Researcher: The target is a Fis family transcriptional regulator from Burkholderiaceae, possibly just one domain of it: MNLQLAGAWLEREHVGFSDIQRFATQCRDGARSAGRESAALVLLGGRAAAFSERYEGVAVSTDVVDEFLADLRKETQVLLDASKSGDDSFLSALNAFATRIAPDLV

The starting binder is a nanobody, numbered sequentially rather than by an antibody scheme: EVQLVESGGGQVETGGSLRLSCQASGSISSNAIMAWFRQRPGKEREFVATIIVAKGKTTYGSSVKGRFTISRDNAKSTVYLQMNSLKPEDTAVYYCYALDSDGESWGQGTQVTVSS

Folding the sequences together gives this model.
């Protein structure tokens, strides 16, 4: 799993709530060998894990799940585009993302 | 259990073409991603191309975009990488890759050598 594959993973059909913890696990595992993308995968995985834990054993509406997945797809694409733009752009995007999601990473 | 077997590697001159194949055996989810990675001499494994199987959506690494094409054969559980306008820096071991919610699988690799 790298950042490009994380984006493709999220764009698959029929991705729902039960898949979010699997995404988190696969991002964490992929981060071990992702080089300069490792921090991005850890942050994406952490955000997905936090969402999955928050709603574990709780009824969650399809709209909440769909909105979360849509946000996650956008943020993955932002990180991927920044990664292609150079190290300074990538560091800036990583820090912006981490700052935004920090309250959710309990 | 899924096994991926690559074929079609070999030696070719600069500017030439090769077509790689990846045959999947066993059960591959219709909701899978298939991809190609490569490992150039002395380098880490890098992304080449991906296809979202159900959608047919393709994405390419910047170094191969416009030269390489990933495609699939719905009937044979086979994914192809058409490589055109080959350069010496395309010399690598090429790996087939499959990914879904249950995990990832790697092929054993096929050598591509582009001579000057």
């Amino acid at each position: 799993m790298n950042l490009q594959l994380a984006g493709a993973w999220l764009e698959r059909e029929h991705v729902g709530f039960s898949d979010i913890q699997r995404f988190a696990t696969q991002c964490r595992d992929g981060a071990r060998s992702a080089g300069r993308e490792s921090a991005a995968l850890v942050l994406l995985g952490g955000r997905a894990a936090a969402f999955s834990e928050r709603y574990e054993g709780v009824a969650v509406s399809t709209d909440v799940v769909d909105e979360f997945l849509a946000d996650l797809r956008k943020e993955t694409q932002v990180l991927l585009d920044a990664s292609k733009s150079g190290d300074d752009s990538f560091l800036s995007a990583l820090n912006a993302f981490a700052t935004r999601i920090a309250p959710d990473l309990v | 259990e899924v096994q991926l077997v690559e074929s079609g590697g070999g030696q070719v001159e600069t500017g030439g073409s090769l077509r790689l194949s990846c045959q999947a055996s066993g059960s591959i989810s219709s909701n899978a991603i298939m991809a190609w990675f490569r490992q150039r001499p002395g380098k880490e494994r890098e992304f080449v191309a991906t296809i979202i199987v159900a959608k047919g959506k393709t994405t390419y690494g910047s170094s191969v975009k416009g030269r390489f094409t990933i495609s699939r054969d719905n009937a044979k559980s086979t994914v192809y990488l058409q490589m055109n306008s080959l350069k010496p820096e395309d010399t690598a071991v090429y790996y087939c890759y499959a990914l879904d919610s249950d995990g990832e699988s790697w092929g054993q690799g096929t050598q591509v050598t582009v001579s000057s």

Where do they meet?

Modeller: The site spans the target's helical residues Gln4, Leu5, Ala8, Trp9, Glu11, Asp19, Arg22 and Gln26, with Met1, Asn2, Arg12 and Glu13 in loops. All three of the nanobody's CDR loops take part, as do its framework residues Phe37 and Phe47. The structures and binding outcomes are computed, and none has been checked by experiment.

Researcher: Is the nanobody predicted to bind better with glutamine in place of Lys57 and histidine in place of Asp100?

Modeller: No, far worse. In CDR2, Gln57 gives up the salt bridge to the target's Glu11, though binder Lys55 forms one instead. In CDR3, His100 only grazes target Gln26, losing a backbone hydrogen bond, and its neighbours release the target's Arg12, Asp19 and Arg22. Either edit could be responsible.

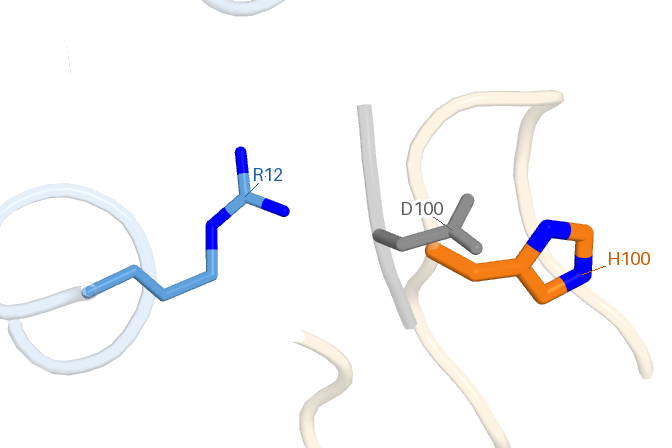
Histidine in place of Asp100 with target Arg12, showing the old side chain in gray, the new in orange and the target in blue. Dashes in these pictures mark polar contacts in a single prediction; the text counts only contacts that most of the models share.

Researcher: Does predicted binding go up, down or stay flat with histidine in place of Ser101?

Modeller: Down, a long way. This CDR3 serine hydrogen-bonds to the target's Arg12 and Asp19. Histidine makes neither bond and lies against target Arg22, which loses its salt bridge to binder Asp102. The ring probably fits poorly among these charged side chains.

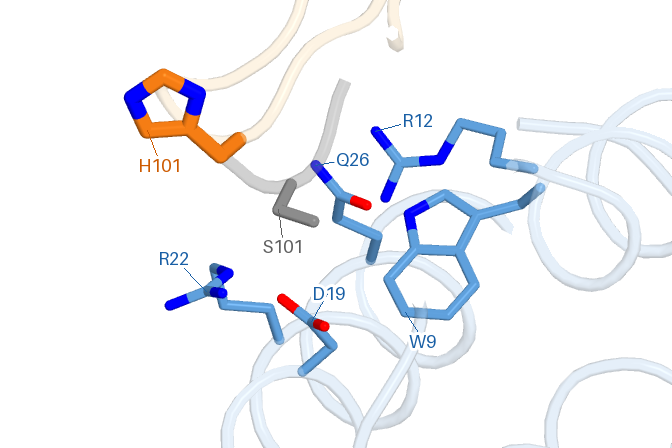
Histidine in place of Ser101, with target Arg12, Asp19 and Arg22.

Researcher: With glycine in place of Ser101, is the mutant modelled as a stronger or weaker binder?

Modeller: A much weaker one. Glycine makes a backbone hydrogen bond to target Gln26 but has no side chain to reach Arg12 or Asp19. Bulk alone therefore seems not to be the issue: the position appears to need a suitable polar group.

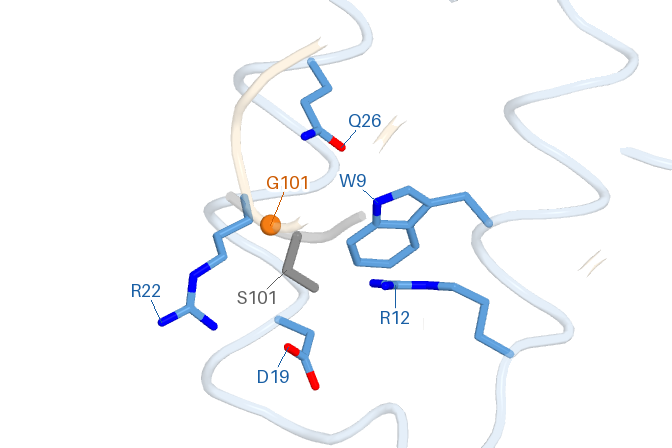
Glycine in place of Ser101, with target Arg12, Asp19 and Gln26.

Researcher: Is predicted binding gained or reduced with aspartate in place of Ser101 and asparagine in place of Asp102?

Modeller: Gained, and this becomes the best design so far. Asp101 trades the serine's hydrogen bonds for a salt bridge with target Arg12 and rests against Arg22, though it sits near the like-charged Asp19. Asn102 loses the salt bridge to target Arg22 and just brushes Gln26. Shifting the negative charge toward Arg12 plausibly helps, but the edits' shares cannot be separated.

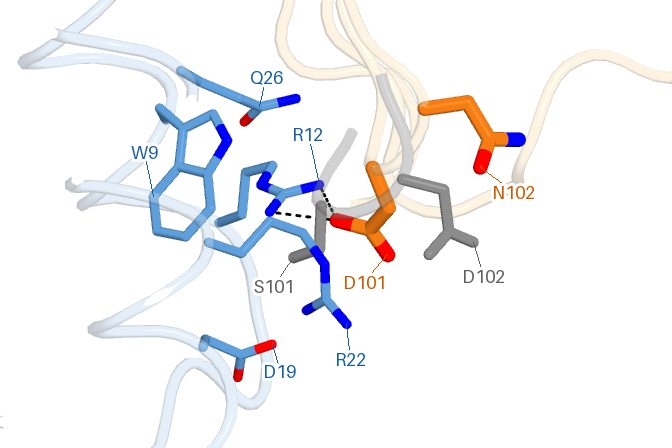
Aspartate in place of Ser101 and asparagine in place of Asp102, with target Arg12, Asp19, Arg22 and Gln26.

Researcher: Is modelled binding preserved, improved or reduced with arginine in place of Lys55 and glutamine in place of Thr59?

Modeller: Reduced. Both are in CDR2. Like the lysine, Arg55 hydrogen-bonds to the backbone of target Glu11 and leans on Glu13. Gln59 hydrogen-bonds to target Gln4, which threonine scarcely reaches, but the binder's Phe47 comes away from target Leu5.

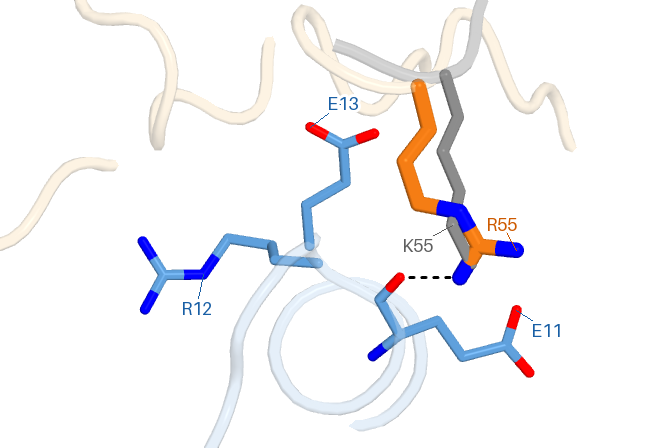
Arginine in place of Lys55, with target Glu11, Arg12 and Glu13.

Researcher: Does glutamine in place of Thr59, on its own, give better predicted binding?

Modeller: No, worse, so Thr59 stays for now. Glutamine again bonds to target Gln4, also packing against it, and binder Phe47 again loses target Leu5. In this setting, an added hydrogen bond may not repay the lost hydrophobic contact.

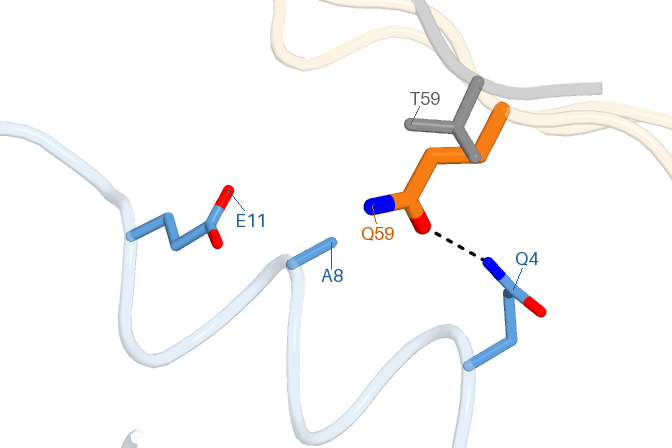
Glutamine in place of Thr59, with target Gln4, Ala8 and Glu11.

Researcher: Which way does the prediction move with phenylalanine in place of Ile52 and arginine in place of Tyr97?

Modeller: Sharply down. Ile52 in CDR2 fits against the target's Ala8, Glu11 and Arg12, while Tyr97 in CDR3 covers its Leu5. The mutant has no reliable modelled position on the target, so its contacts are unknown. Crowding by the new ring or a charge beside Leu5 could be the cause.

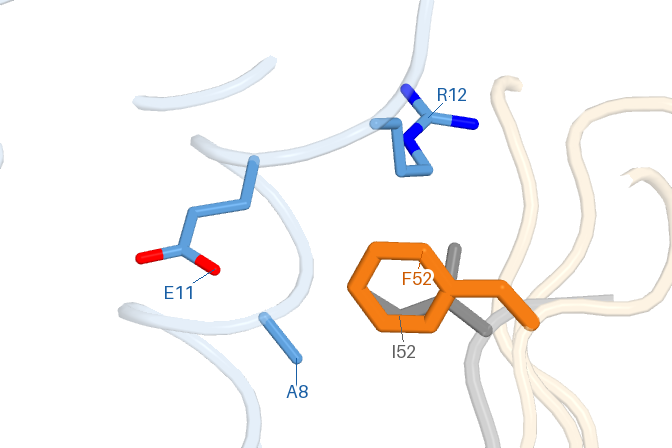
Phenylalanine in place of Ile52, with target Ala8, Glu11 and Arg12.

Researcher: Should we expect a stronger or weaker binder with leucine in place of Glu104?

Modeller: A far weaker one, by prediction. This CDR3 glutamate hydrogen-bonds to the backbone of target Met1, which a leucine side chain cannot do. Leu104 finds no lasting contact, and binder Phe47 leaves target Leu5. The glutamate may help hold the start of the target chain in place.

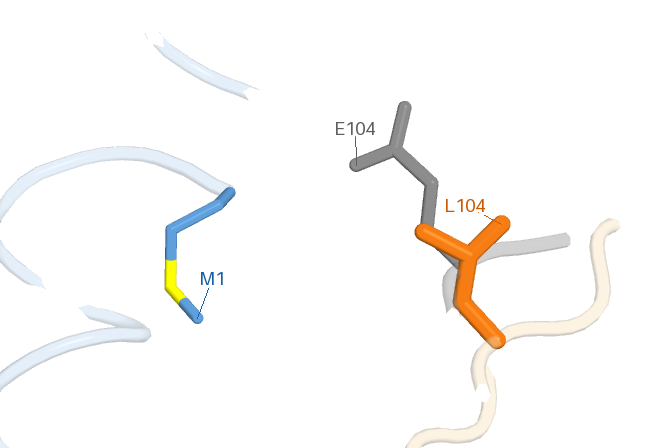
Leucine in place of Glu104, with target Met1.

Researcher: Does the binder gain or lose with lysine in place of Leu99 and leucine in place of Gly103?

Modeller: It is predicted to lose heavily. In CDR3, Leu99 nestles against the target's Met1 and Trp9, and Gly103 skims its Gln26. How the mutant would dock is uncertain. Lysine may suit that hydrophobic patch poorly, or the loop may need glycine's flexibility.

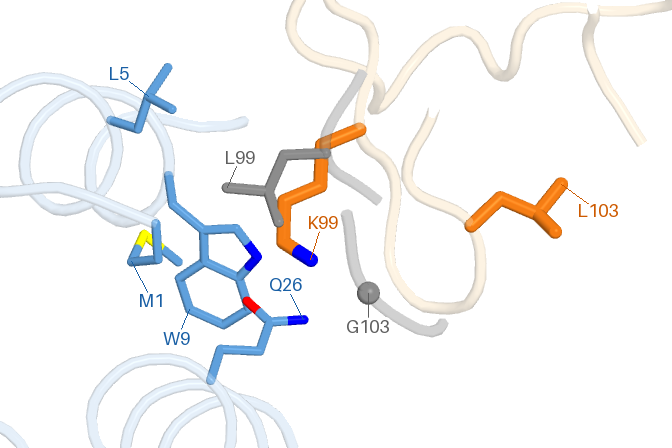
Lysine in place of Leu99 and leucine in place of Gly103, with target Met1, Trp9 and Gln26.

Researcher: Is predicted binding preserved, improved or reduced with phenylalanine in place of Leu99 and arginine in place of Gly103?

Modeller: Greatly reduced. Again there is no trustworthy arrangement to read contacts from. Keeping position 99 hydrophobic is not enough here, but since both mutants also replace Gly103, neither shows which position matters more.

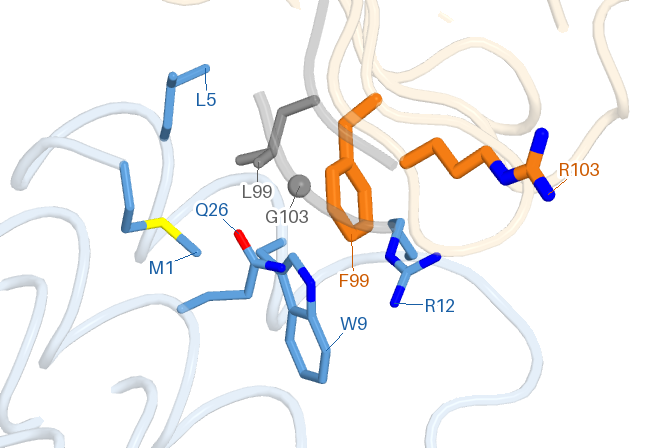
Phenylalanine in place of Leu99 and arginine in place of Gly103, with target Met1, Trp9 and Gln26.

Researcher: Does the model favor tyrosine in place of Asn31?

Modeller: No, predicted binding is far worse. Asn31 in CDR1 lies against target Arg12 and makes a backbone hydrogen bond to it. With tyrosine, the binder cannot be placed with confidence. The large ring may not fit beside the arginine, though no contacts confirm that.

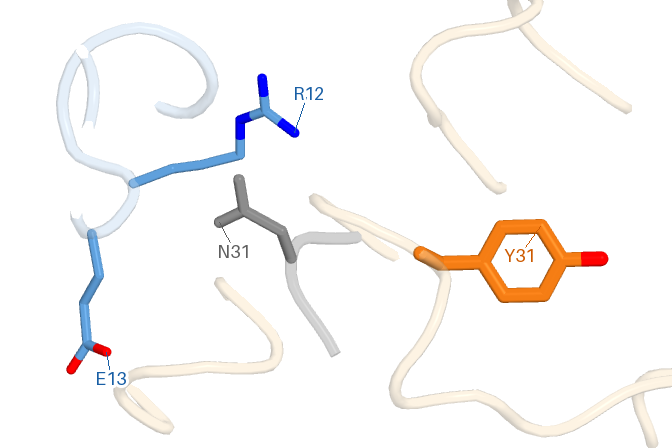
Tyrosine in place of Asn31, overlaid on the earlier design's pose, with target Arg12 and Glu13.

Researcher: Is the prediction up, down or flat for valine in place of Ile52?

Modeller: Well down. Valine, one carbon shorter, still touches the target's Ala8 and Arg12 but misses Glu11, and binder Phe47 loses target Leu5. Together with the phenylalanine mutant, this suggests a close fit around isoleucine, although only valine is tried alone.

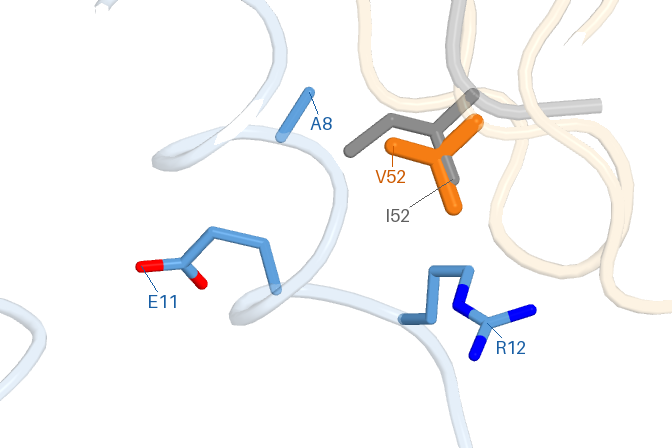
Valine in place of Ile52, with target Ala8, Glu11 and Arg12.

Researcher: With isoleucine in place of Ala32 and glutamine in place of Thr59, is the mutant stronger or weaker than the best design so far?

Modeller: Stronger in the prediction, and both edits are kept. Gln59 bonds to target Gln4 as before, but now binder Phe47 stays on target Leu5, and binder Leu99 joins it. Since Gln59 alone scores worse, Ile32 makes the difference in this pairing. Neither alanine nor isoleucine at this CDR1 position steadily touches the target, so the effect is presumably indirect, perhaps through loop shape.

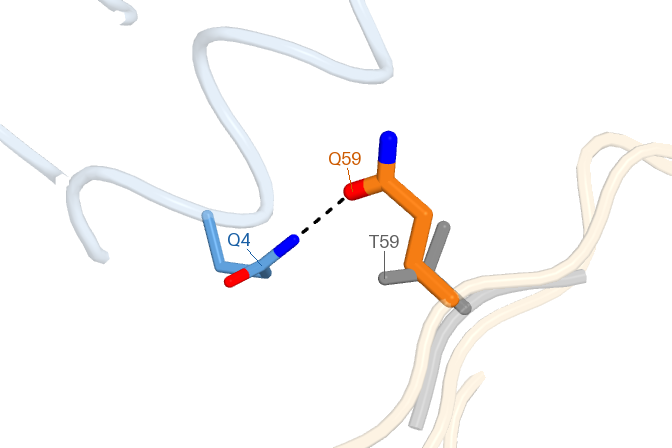
Glutamine in place of Thr59, with target Gln4.

Researcher: Is modelled binding gained or reduced with leucine in place of Thr50?

Modeller: Gained, so Leu50 is carried forward. Threonine at this CDR2 position hardly reaches target Leu5, whereas leucine packs against both Leu5 and Ala8. The longer, nonpolar side chain probably fills spare room over the helix's hydrophobic face.

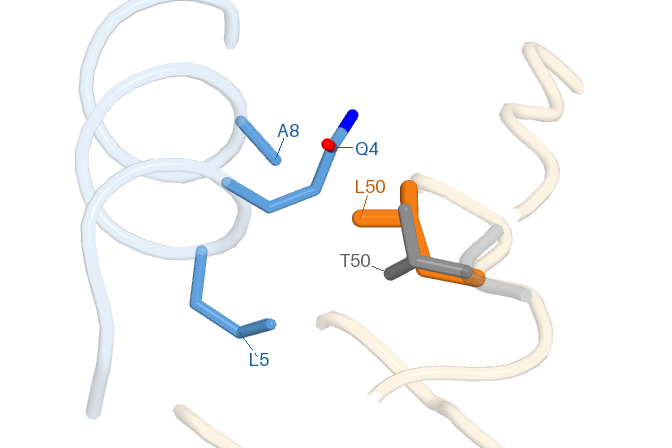
Leucine in place of Thr50, with target Gln4, Leu5 and Ala8.

Researcher: Does glutamate in place of Asp101 preserve, improve or reduce predicted binding?

Modeller: It roughly preserves it, and Asp101 stays. Glutamate keeps the salt bridge to target Arg12, the packing on Arg22 and a backbone hydrogen bond to Gln26. It avoids the close approach to target Asp19, and binder Asp100 adds a backbone hydrogen bond to target Trp9, without clear benefit. Either acid seems to serve.

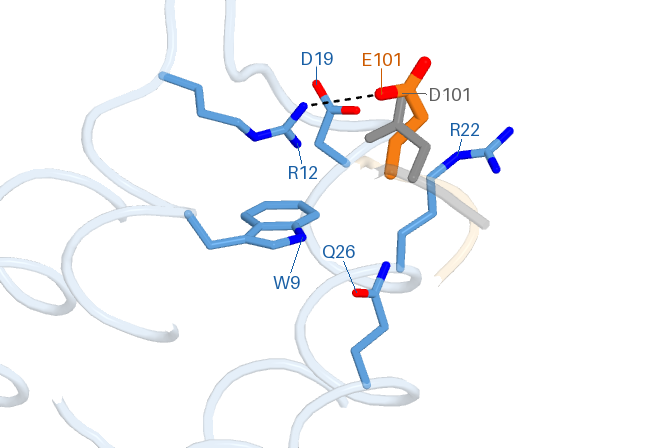
Glutamate in place of Asp101, with target Arg12, Asp19, Arg22 and Gln26.

Researcher: Is the nanobody expected to bind better with aspartate in place of Asn31 and phenylalanine in place of Leu99?

Modeller: No, far worse in the model. Asp31 stays on target Arg12 but loses asparagine's hydrogen bond to the Glu13 backbone. Phe99 keeps the target's Met1 and Trp9 but swaps Leu5 for Gln26, and the binder's Phe47 and Leu50 also leave Leu5. A new salt bridge from binder Asp101 to target Arg22 does not compensate. Uncovering Leu5 looks costly, though neither edit is isolated.

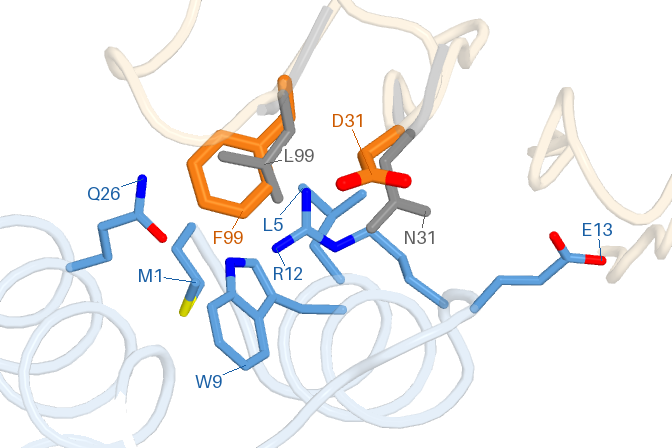
Aspartate in place of Asn31 and phenylalanine in place of Leu99, with target Leu5, Trp9, Arg12 and Glu13.

Researcher: Does predicted binding rise, fall or stay flat with glutamine in place of Lys55 and histidine in place of Asn102?

Modeller: It stays about flat, so neither edit is kept. Gln55 retains the lysine's contacts, adding a hydrogen bond to the backbone of target Glu13 and packing on Arg12. His102 loses asparagine's faint touch on target Gln26. Elsewhere gains and losses seem to cancel: binder Asn31 adds a hydrogen bond to target Arg12, for instance, while binder Ile52 slips off that arginine.

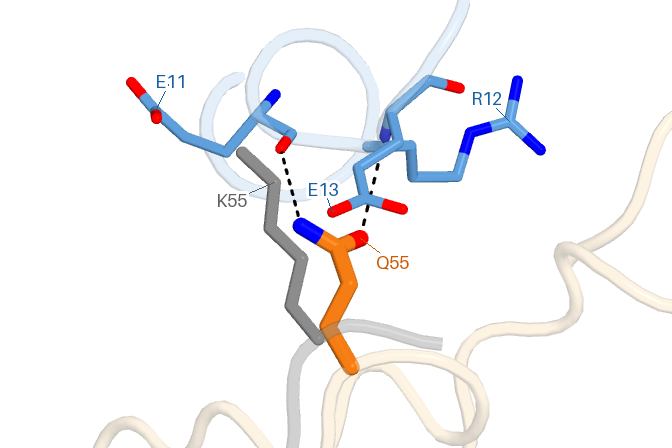
Glutamine in place of Lys55, with target Glu11, Arg12 and Glu13.

Researcher: Which design is best overall?

Modeller: The one carrying Ile32, Leu50, Gln59, Asp101 and Asn102. It is predicted to bind far better than the start, with a confidently modelled interface. Its sequence is: EVQLVESGGGQVETGGSLRLSCQASGSISSNIIMAWFRQRPGKEREFVALIIVAKGKTQYGSSVKGRFTISRDNAKSTVYLQMNSLKPEDTAVYYCYALDDNGESWGQGTQVTVSS

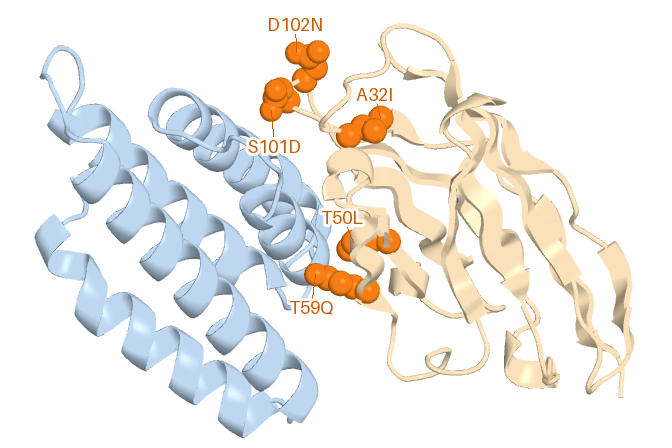
The final complex, with the target pale blue, the binder pale orange and side chains that differ from the start as orange spheres.

Researcher: What does this target want from a binder?

Modeller: The predictions favor close hydrophobic cover of the target's Met1, Leu5, Ala8 and Trp9, supplied by the binder's Ile33, Phe37, Phe47, Leu50, Ile52, Tyr97 and Leu99. Around it they favor matched polar partners: an acid at binder position 101 for target Arg12, Asn31 for Arg12 and the Glu13 backbone, Lys57 for Glu11, and Glu104 for the Met1 backbone. Binder Gln59 pairs with target Gln4, but helps only in the design that also has Ile32. Positions 55 and 102 look more tolerant.

They disfavor shortening Ile52, putting tyrosine at 31, using histidine or glycine at 101, and making 104 hydrophobic. Paired edits also advise caution about replacing Gly103 or adding charge or bulk at the hydrophobic patch. Above all, they favor keeping the target's Leu5 covered, even when loosening that packing would buy a new polar contact.